Tuning an antibody Fv against a fungal thioesterase-like protein

The surface this antibody covers is made of the target's N-terminal loop, the strand that follows it, and a neighboring helical stretch with exposed methionine, valine and proline side chains. The target is a fluoroacetyl-CoA-specific thioesterase-like domain-containing protein from Mycosphaerellales. All structures and outcomes here are model predictions that have not been checked by experiment.

Target: MAGGQLKDGTTLTSHFKVLESDLASVVSPDPTDVHARVLATPRVIAFMEMVSARMLVPHLAPGQLSVGVKVDDMTHSAATQVGKEVSVTATFLRKEGKKFLFDVVAADGAGEIGKARHERAIVDEERLMSGARKRAAGGSKI

Starting Fv: VH: EVQLVESGGGLVKPGGSLKLSCAASGFTFSKYDMSWVRQTPEKRLEWVAMIKAKGGKKYYPDSVKGRFTISRDNAKNTLYLQMSSLRSEDTAMYYCARDKTRNFPDYWGQGTLVTVSS VL: DIQMTQSPASQSASLGESVTITCLASQTIDLMIAWYQQKPGKSPQLLIYAANDHADGVPSRFSGSGSGTKFSFKISSLQAEDFVSYYCQQAFSYPSTFGGGTKLEIK

Modelled complex:
Amino acid sequence: MAGGQLKDGTTLTSHFKVLESDLASVVSPDPTDVHARVLATPRVIAFMEMVSARMLVPHLAPGQLSVGVKVDDMTHSAATQVGKEVSVTATFLRKEGKKFLFDVVAADGAGEIGKARHERAIVDEERLMSGARKRAAGGSKI
Amino acid sequence: EVQLVESGGGLVKPGGSLKLSCAASGFTFSKYDMSWVRQTPEKRLEWVAMIKAKGGKKYYPDSVKGRFTISRDNAKNTLYLQMSSLRSEDTAMYYCARDKTRNFPDYWGQGTLVTVSS
Amino acid sequence: DIQMTQSPASQSASLGESVTITCLASQTIDLMIAWYQQKPGKSPQLLIYAANDHADGVPSRFSGSGSGTKFSFKISSLQAEDFVSYYCQQAFSYPSTFGGGTKLEIK
Repeated sequence: MAGGQLKDGTTLTSHFKVLESDLASVVSPDPTDVHARVLATPRVIAFMEMVSARMLVPHLAPGQLSVGVKVDDMTHSAATQVGKEVSVTATFLRKEGKKFLFDVVAADGAGEIGKARHERAIVDEERLMSGARKRAAGGSKI
Repeated sequence: EVQLVESGGGLVKPGGSLKLSCAASGFTFSKYDMSWVRQTPEKRLEWVAMIKAKGGKKYYPDSVKGRFTISRDNAKNTLYLQMSSLRSEDTAMYYCARDKTRNFPDYWGQGTLVTVSS
Repeated sequence: DIQMTQSPASQSASLGESVTITCLASQTIDLMIAWYQQKPGKSPQLLIYAANDHADGVPSRFSGSGSGTKFSFKISSLQAEDFVSYYCQQAFSYPSTFGGGTKLEIK
């Protein structure tokens, strides 16, 4: 078995300061879109993925990385202004086959702002990149 | 069985040079990052060098940077540490170590003693 | 550089007791901590990595916990062979750094 096991119930919390680049108005710059100057939902999802991926880092064999497979039941229930801090706590639930399942909760100083279920898989980087090139090359011929 | 056997330690005067070797067996050497870790007479552990499996990237703390050079010969399953401009604070037991994953040494050799004394 | 502050530097305990050793990191290291045992005259041996994972063959009486900056290593039901030295190590960033060590002595 390459490496050890990530144990069920393991948690990790990371902190993110909301930057101008994280705002809804910047994520969707089309002038016809209506925007508020608050943390964008896609950026909350990105923070959730980052924390979950960080839990897998010590379990990667040489040449491996993790990739996001699924984000389920995502809620973003409160707005957070630029300059405020968001904490994101990922809990590893279990491994199902090749998938690592996480519960992820985001909060700011006023309380919970979102949650999701997230699934990740560990892959060989060289195989991943080779497969992507083959798909692109095959699509341009015949 | 994983084995790491260090050699090349000894007594050297300050400002001198020494080259350590580590013979590896029992695993596919070319697939693993490798490290040198030293233990001082005060029993403090200090990481002193790491080299990636393919030999392209090397890392050192400031205390030895510019004086120590880690290298590997994947064809000979051998790790090296070239030490120069040695100082008395370099006196230590030097361990060759294999990184299990992401800089977690799991197998350590028995060590080779380097004594720097005038 | 990330400083690892390990405490206590020494600890006395009796057979069958439990002890806890603590490492504080000067900044977050996520789960990137390992714990090593060193018997006199021997090289260090990996016991715990990734904060709470056991290396192969390590008895369940050894355990690790924590994330971020505060980490604990616990030995339950102390055996005679456990009264040796222990070190933590961060693997988060270069240069990798070790705690100062804890010598466990039988009382």

H: and L: mark heavy and light chain residues, and unprefixed residues belong to the target. Numbering runs sequentially along each chain rather than following an antibody scheme.

Initially, L:L31 rests against T10 and M55, L:M32 covers V57 and P58, and CDR-L2 runs along the N-terminal loop, while CDR-H3 meets the helical stretch. Each mutant is built from and compared with the current lead, beginning with this Fv.

The first mutant combines H:K100E and H:T101W, and computed binding goes down. H:T101 touches P58 and hydrogen bonds to the L60 backbone, whereas tryptophan lies against M1, H59 and L60 without that bond. The new glutamate bonds to the M1 backbone, but L:Y49 loses its bond to G4. Contacts with a probably mobile chain end seem a poor trade.

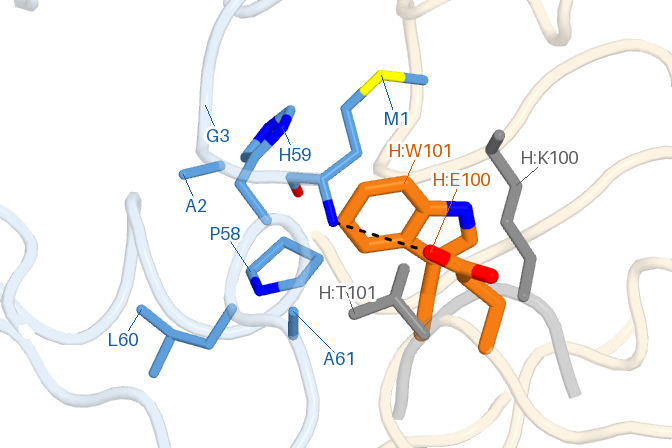
H:T101W and H:K100E near M1, P58, H59 and L60, with old side chains gray, new ones orange and target residues blue. The close-ups each come from a single predicted structure, whose polar contacts are dashed; some don't hold up in repeat predictions, and the text doesn't count them.

Next, H:K100L, L:L31Y, L:A50I and L:N52Y together give a large predicted loss. The model cannot place this mutant reliably, so its contacts are unknown. The light chain substitutions all add bulk where the original residues already meet K7, T10, M55 and P58, making crowding plausible.

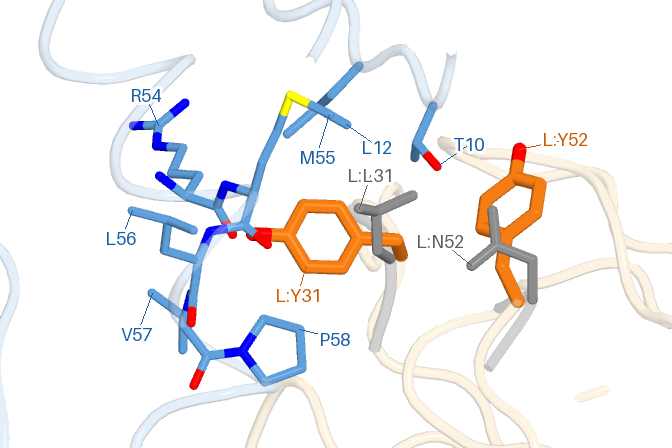
L:L31Y and L:N52Y overlaid on the earlier pose, near T10, M55 and P58.

L:M32W alone underperforms in silico. The flexible methionine fits against V57 and P58, and replacing it with a rigid indole leaves the binding geometry uncertain. The ring may be hard to accommodate in this background.

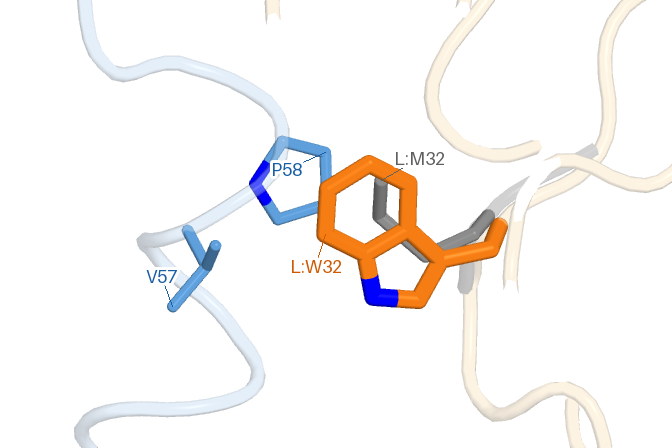
L:M32W beside V57 and P58.

H:R102E is predicted to diminish binding. Both arginine and glutamate touch V57, although L:D53 slips away from G4 in the mutant. The charge reversal may matter, but the local contacts do not explain the result.

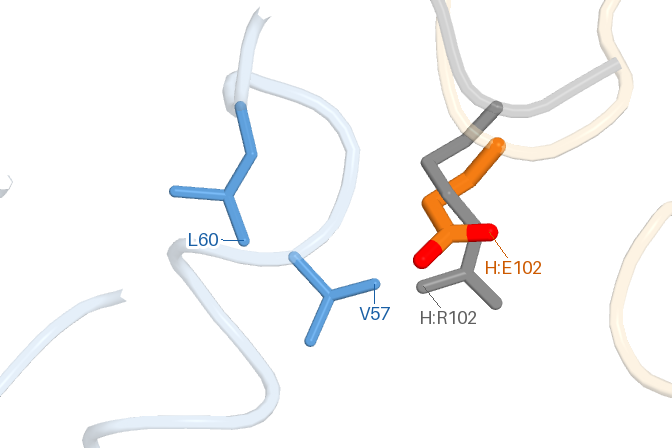
H:R102E beside V57 and L60.

With L:M32L, computed binding goes down. The shorter, branched leucine keeps P58 but no longer reaches V57. Elsewhere, H:Y32 picks up P62, L:L31 reaches L12 and L:Y49 meets P58, while L:N52 loses its backbone hydrogen bond to K7 and L:D53 stops packing against G4 and Q5. The new contacts apparently fail to offset a looser hold on the loop.

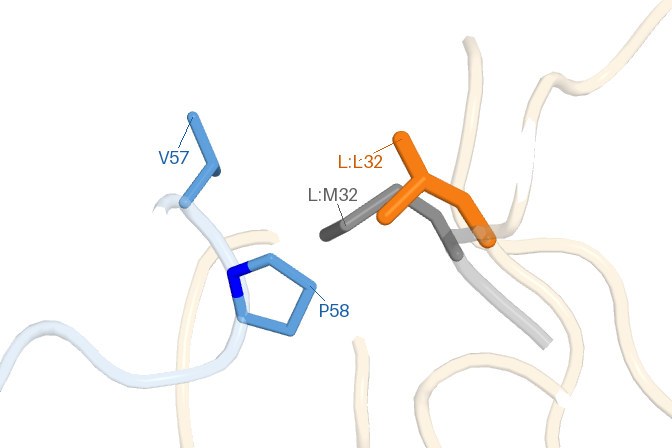
L:M32L beside V57 and P58.

The framework substitution L:Y49W is predicted to stabilize the complex. Tyrosine touches G4 and hydrogen bonds to its backbone. Tryptophan gives up that bond but spans G4, P58 and H59, while H:F104 eases off P58. A broad aromatic face suits proline and histidine rings, which probably accounts for the gain. This mutant becomes the current lead.

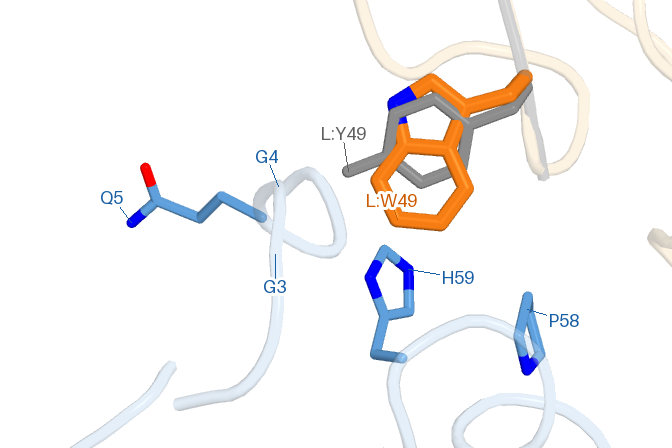
L:Y49W among G4, Q5, P58 and H59.

Pairing L:L31T with L:N52P sends computed binding sharply down, and no dependable pose emerges. Threonine offers T10 and M55 less hydrophobic surface than leucine. Proline cannot reproduce the asparagine's hydrogen bond to T10 and constrains the backbone beside K7. Either could be responsible.

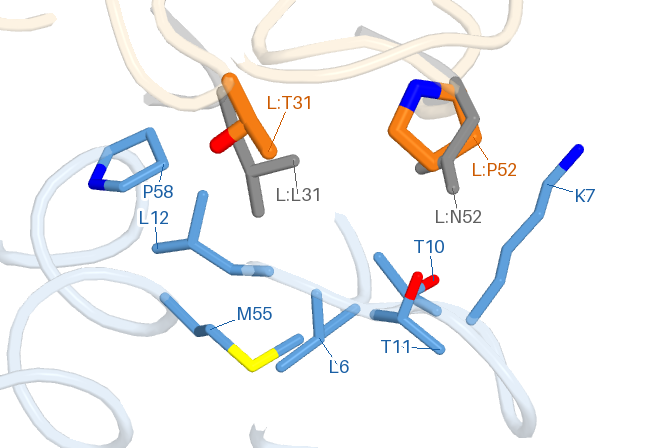
L:L31T and L:N52P overlaid on the earlier pose, near K7, T10 and M55.

A mutant carrying H:F104Y, L:L31V, L:A50I and L:N52Y underperforms badly in silico, with its placement unresolved. H:F104 only grazes P58 in the current lead, so suspicion falls more on the light chain, where isoleucine may crowd P58 and the other substitutions alter the residues holding T10.

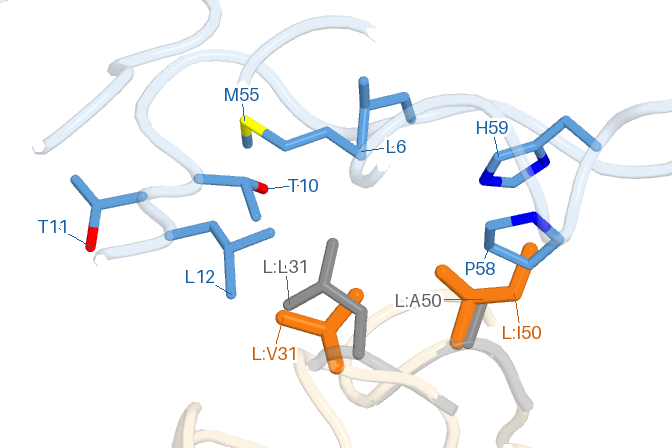
L:L31V and L:A50I superimposed on the earlier pose, near T10, M55 and P58.

Combining H:T101L, L:D30N, L:L31F and L:D53E is predicted to destabilize the complex greatly. Leucine lacks the hydroxyl of H:T101, which now bonds to the P58 backbone. Asparagine removes a negative charge beside R54, phenylalanine adds bulk at M55, and glutamate lengthens a side chain that only skims the loop. Without a trustworthy structure, these remain candidate explanations.

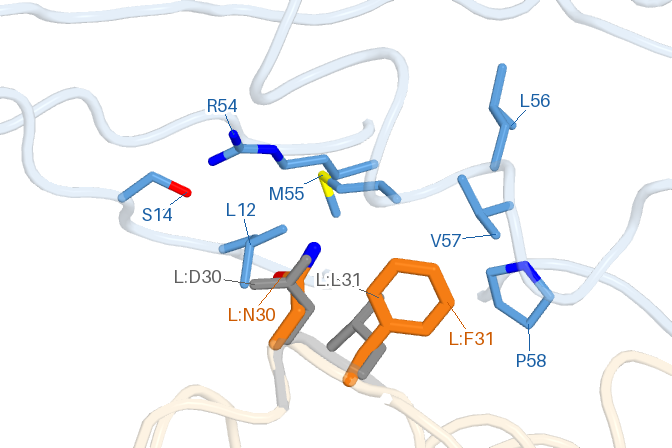
L:L31F and L:D30N overlaid on the earlier pose, near L12, R54 and M55.

H:T101V, L:M32L, L:W49Y and L:D53N together bring a large predicted loss and no settled binding mode. The set undoes the helpful tryptophan, repeats the leucine that lost V57, removes the threonine hydroxyl and neutralizes an aspartate near the loop. Their individual costs cannot be separated.

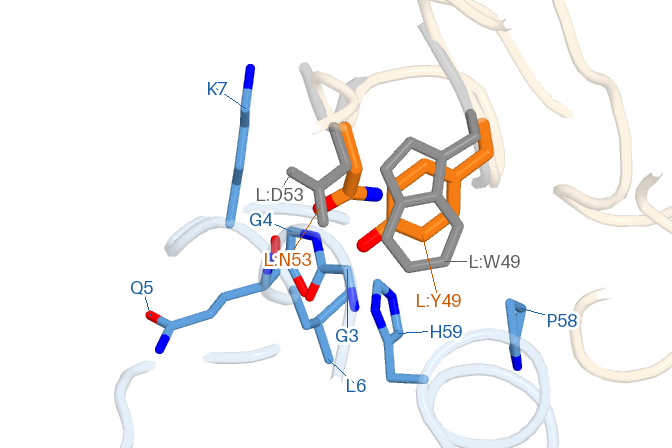
L:W49Y and L:D53N near G4, Q5, P58 and H59.

Computed binding also falls steeply with L:D30N, L:L31S, L:N52L and L:H54F. The new contacts cannot be read reliably, but the chemistry looks mismatched: a small polar serine replaces the leucine on M55, while a nonpolar leucine replaces the hydrogen bond partner of T10.

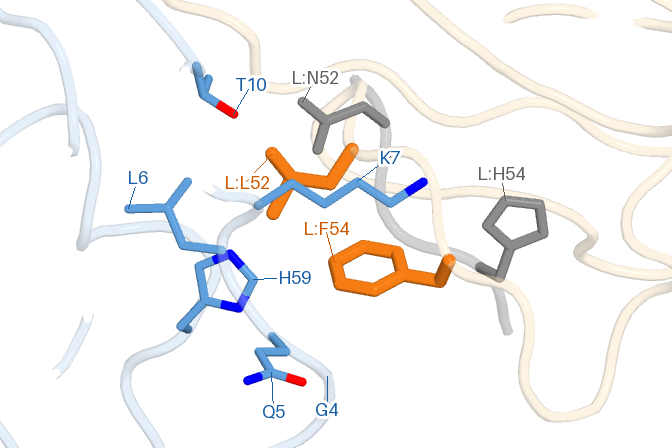
L:N52L and L:H54F superimposed on the earlier pose, near K7 and T10.

The mutant with L:D53S and L:H54D outperforms the current lead in silico. L:D53 only brushes the loop by this stage, whereas the smaller serine sits against G4 and hydrogen bonds to the Q5 backbone. L:D54 makes only glancing contact with K7, as the histidine does, though its negative charge should suit the lysine. Either may contribute, and both are carried forward.

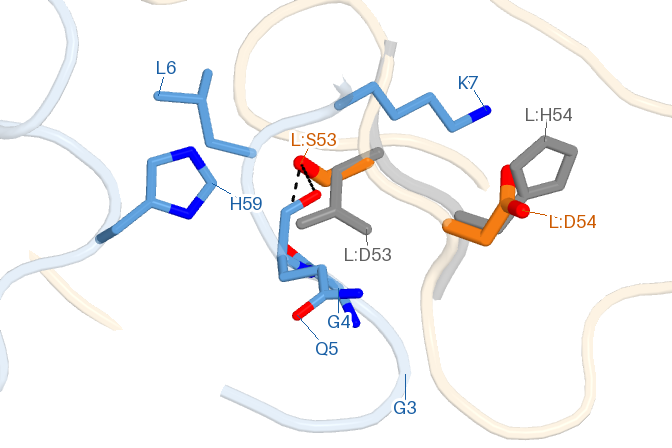
L:D53S and L:H54D beside G4, Q5 and K7.

H:K52E, L:M32W, L:I33L and L:P95S together are predicted to boost binding, and all are kept. Of these positions, only L:32 steadily touches the target, with tryptophan covering V57 and P58 as methionine does. L:W49 gains packing and a hydrogen bond with Q5, while L:A50 leaves P58 and L:S53 leaves G4. Since L:M32W alone is a predicted loss in the starting Fv, context appears to matter. The adjacent L:I33L or the earlier substitutions might help seat the ring, but no single change can take the credit.

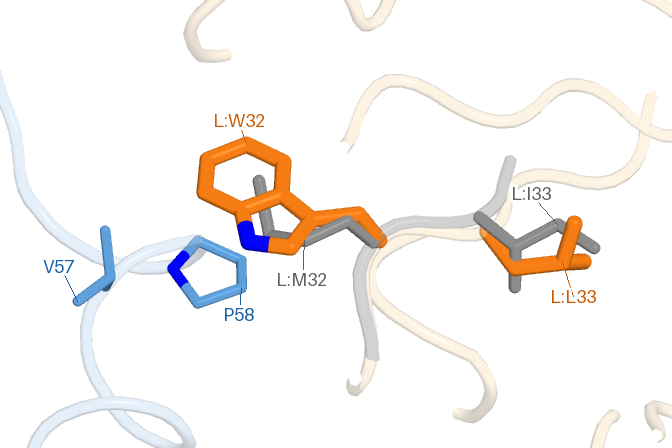
L:M32W and L:I33L with V57 and P58.

L:S53W produces a large predicted loss. Tryptophan spreads over G4, Q5, L6 and K7, yet the serine's bond to the Q5 backbone disappears, as do the packing and hydrogen bond between L:W49 and Q5. Covering more of this loop seems to be worth less than satisfying its polar groups.

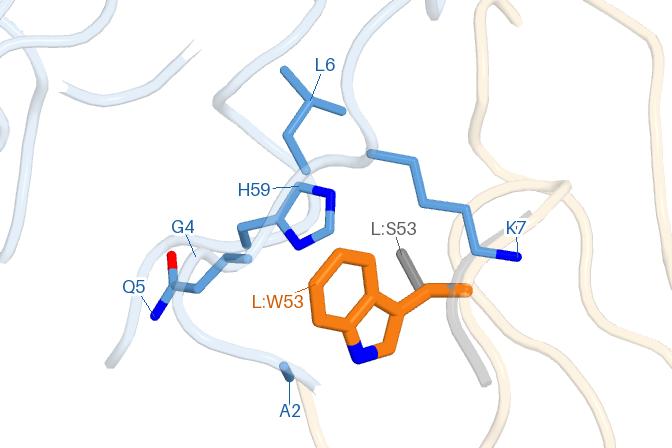
L:S53W along G4, Q5, L6 and K7.

L:L31V alone is predicted to diminish binding severely, leaving no well-defined pose. Valine is still hydrophobic, but it is shorter and branches closer to the backbone, so it probably cannot reach across T10 and M55. Every mutant that replaces this leucine fares much worse, though only this one isolates the position.

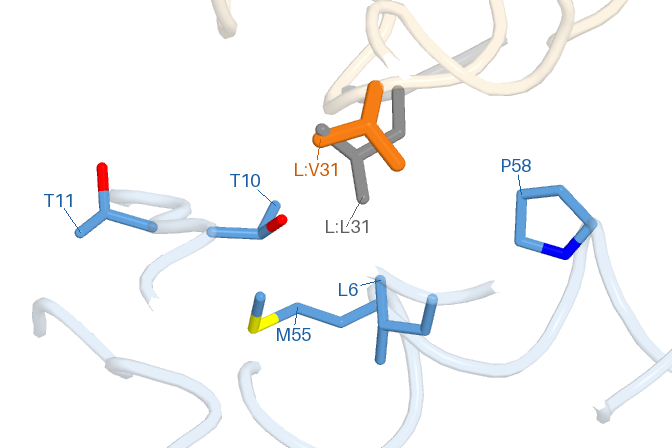
L:L31V overlaid on the earlier pose, near T10 and M55.

The best design overall carries H:K52E, L:M32W, L:I33L, L:Y49W, L:D53S, L:H54D and L:P95S. It shows a large predicted gain over the start, and its interface is modelled with confidence.

Final Fv: VH: EVQLVESGGGLVKPGGSLKLSCAASGFTFSKYDMSWVRQTPEKRLEWVAMIEAKGGKKYYPDSVKGRFTISRDNAKNTLYLQMSSLRSEDTAMYYCARDKTRNFPDYWGQGTLVTVSS VL: DIQMTQSPASQSASLGESVTITCLASQTIDLWLAWYQQKPGKSPQLLIWAANSDADGVPSRFSGSGSGTKFSFKISSLQAEDFVSYYCQQAFSYSSTFGGGTKLEIK

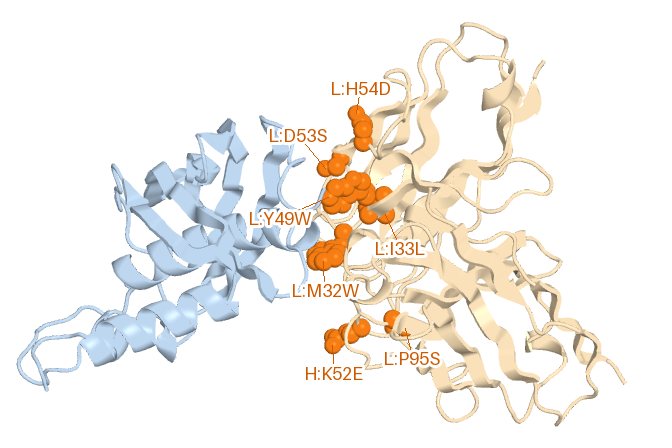
The whole final complex, with the target pale blue, the binder pale orange and side chains that differ from the start as orange spheres.

Against this target, the predictions favor an interface carried mainly by the light chain, with hydrophobic side chains facing the helical stretch. That means leucine at L:31 against T10 and M55, and tryptophan at L:49 bridging Q5 and H59. L:32 should cover both V57 and P58, with tryptophan supported only alongside the other final substitutions.

Along the loop and strand, they favor compact polar residues. In the final model, L:N52 hydrogen bonds to K7 and T10, L:S53 bonds to the Q5 backbone, and L:D54 forms a salt bridge with K7. L:D30 and L:S67 rest on L12, with the serine also bonding to the T11 backbone, and the heavy chain adds a hydrogen bond from H:T101 to the P58 backbone. The predictions argue against shortening L:L31, putting a bulky ring at L:53 or reversing the charge of H:R102. Less directly, since the evidence comes from combined substitutions, they also discourage trading the hydrogen bonding side chains of L:N52 and H:T101 for hydrophobic ones.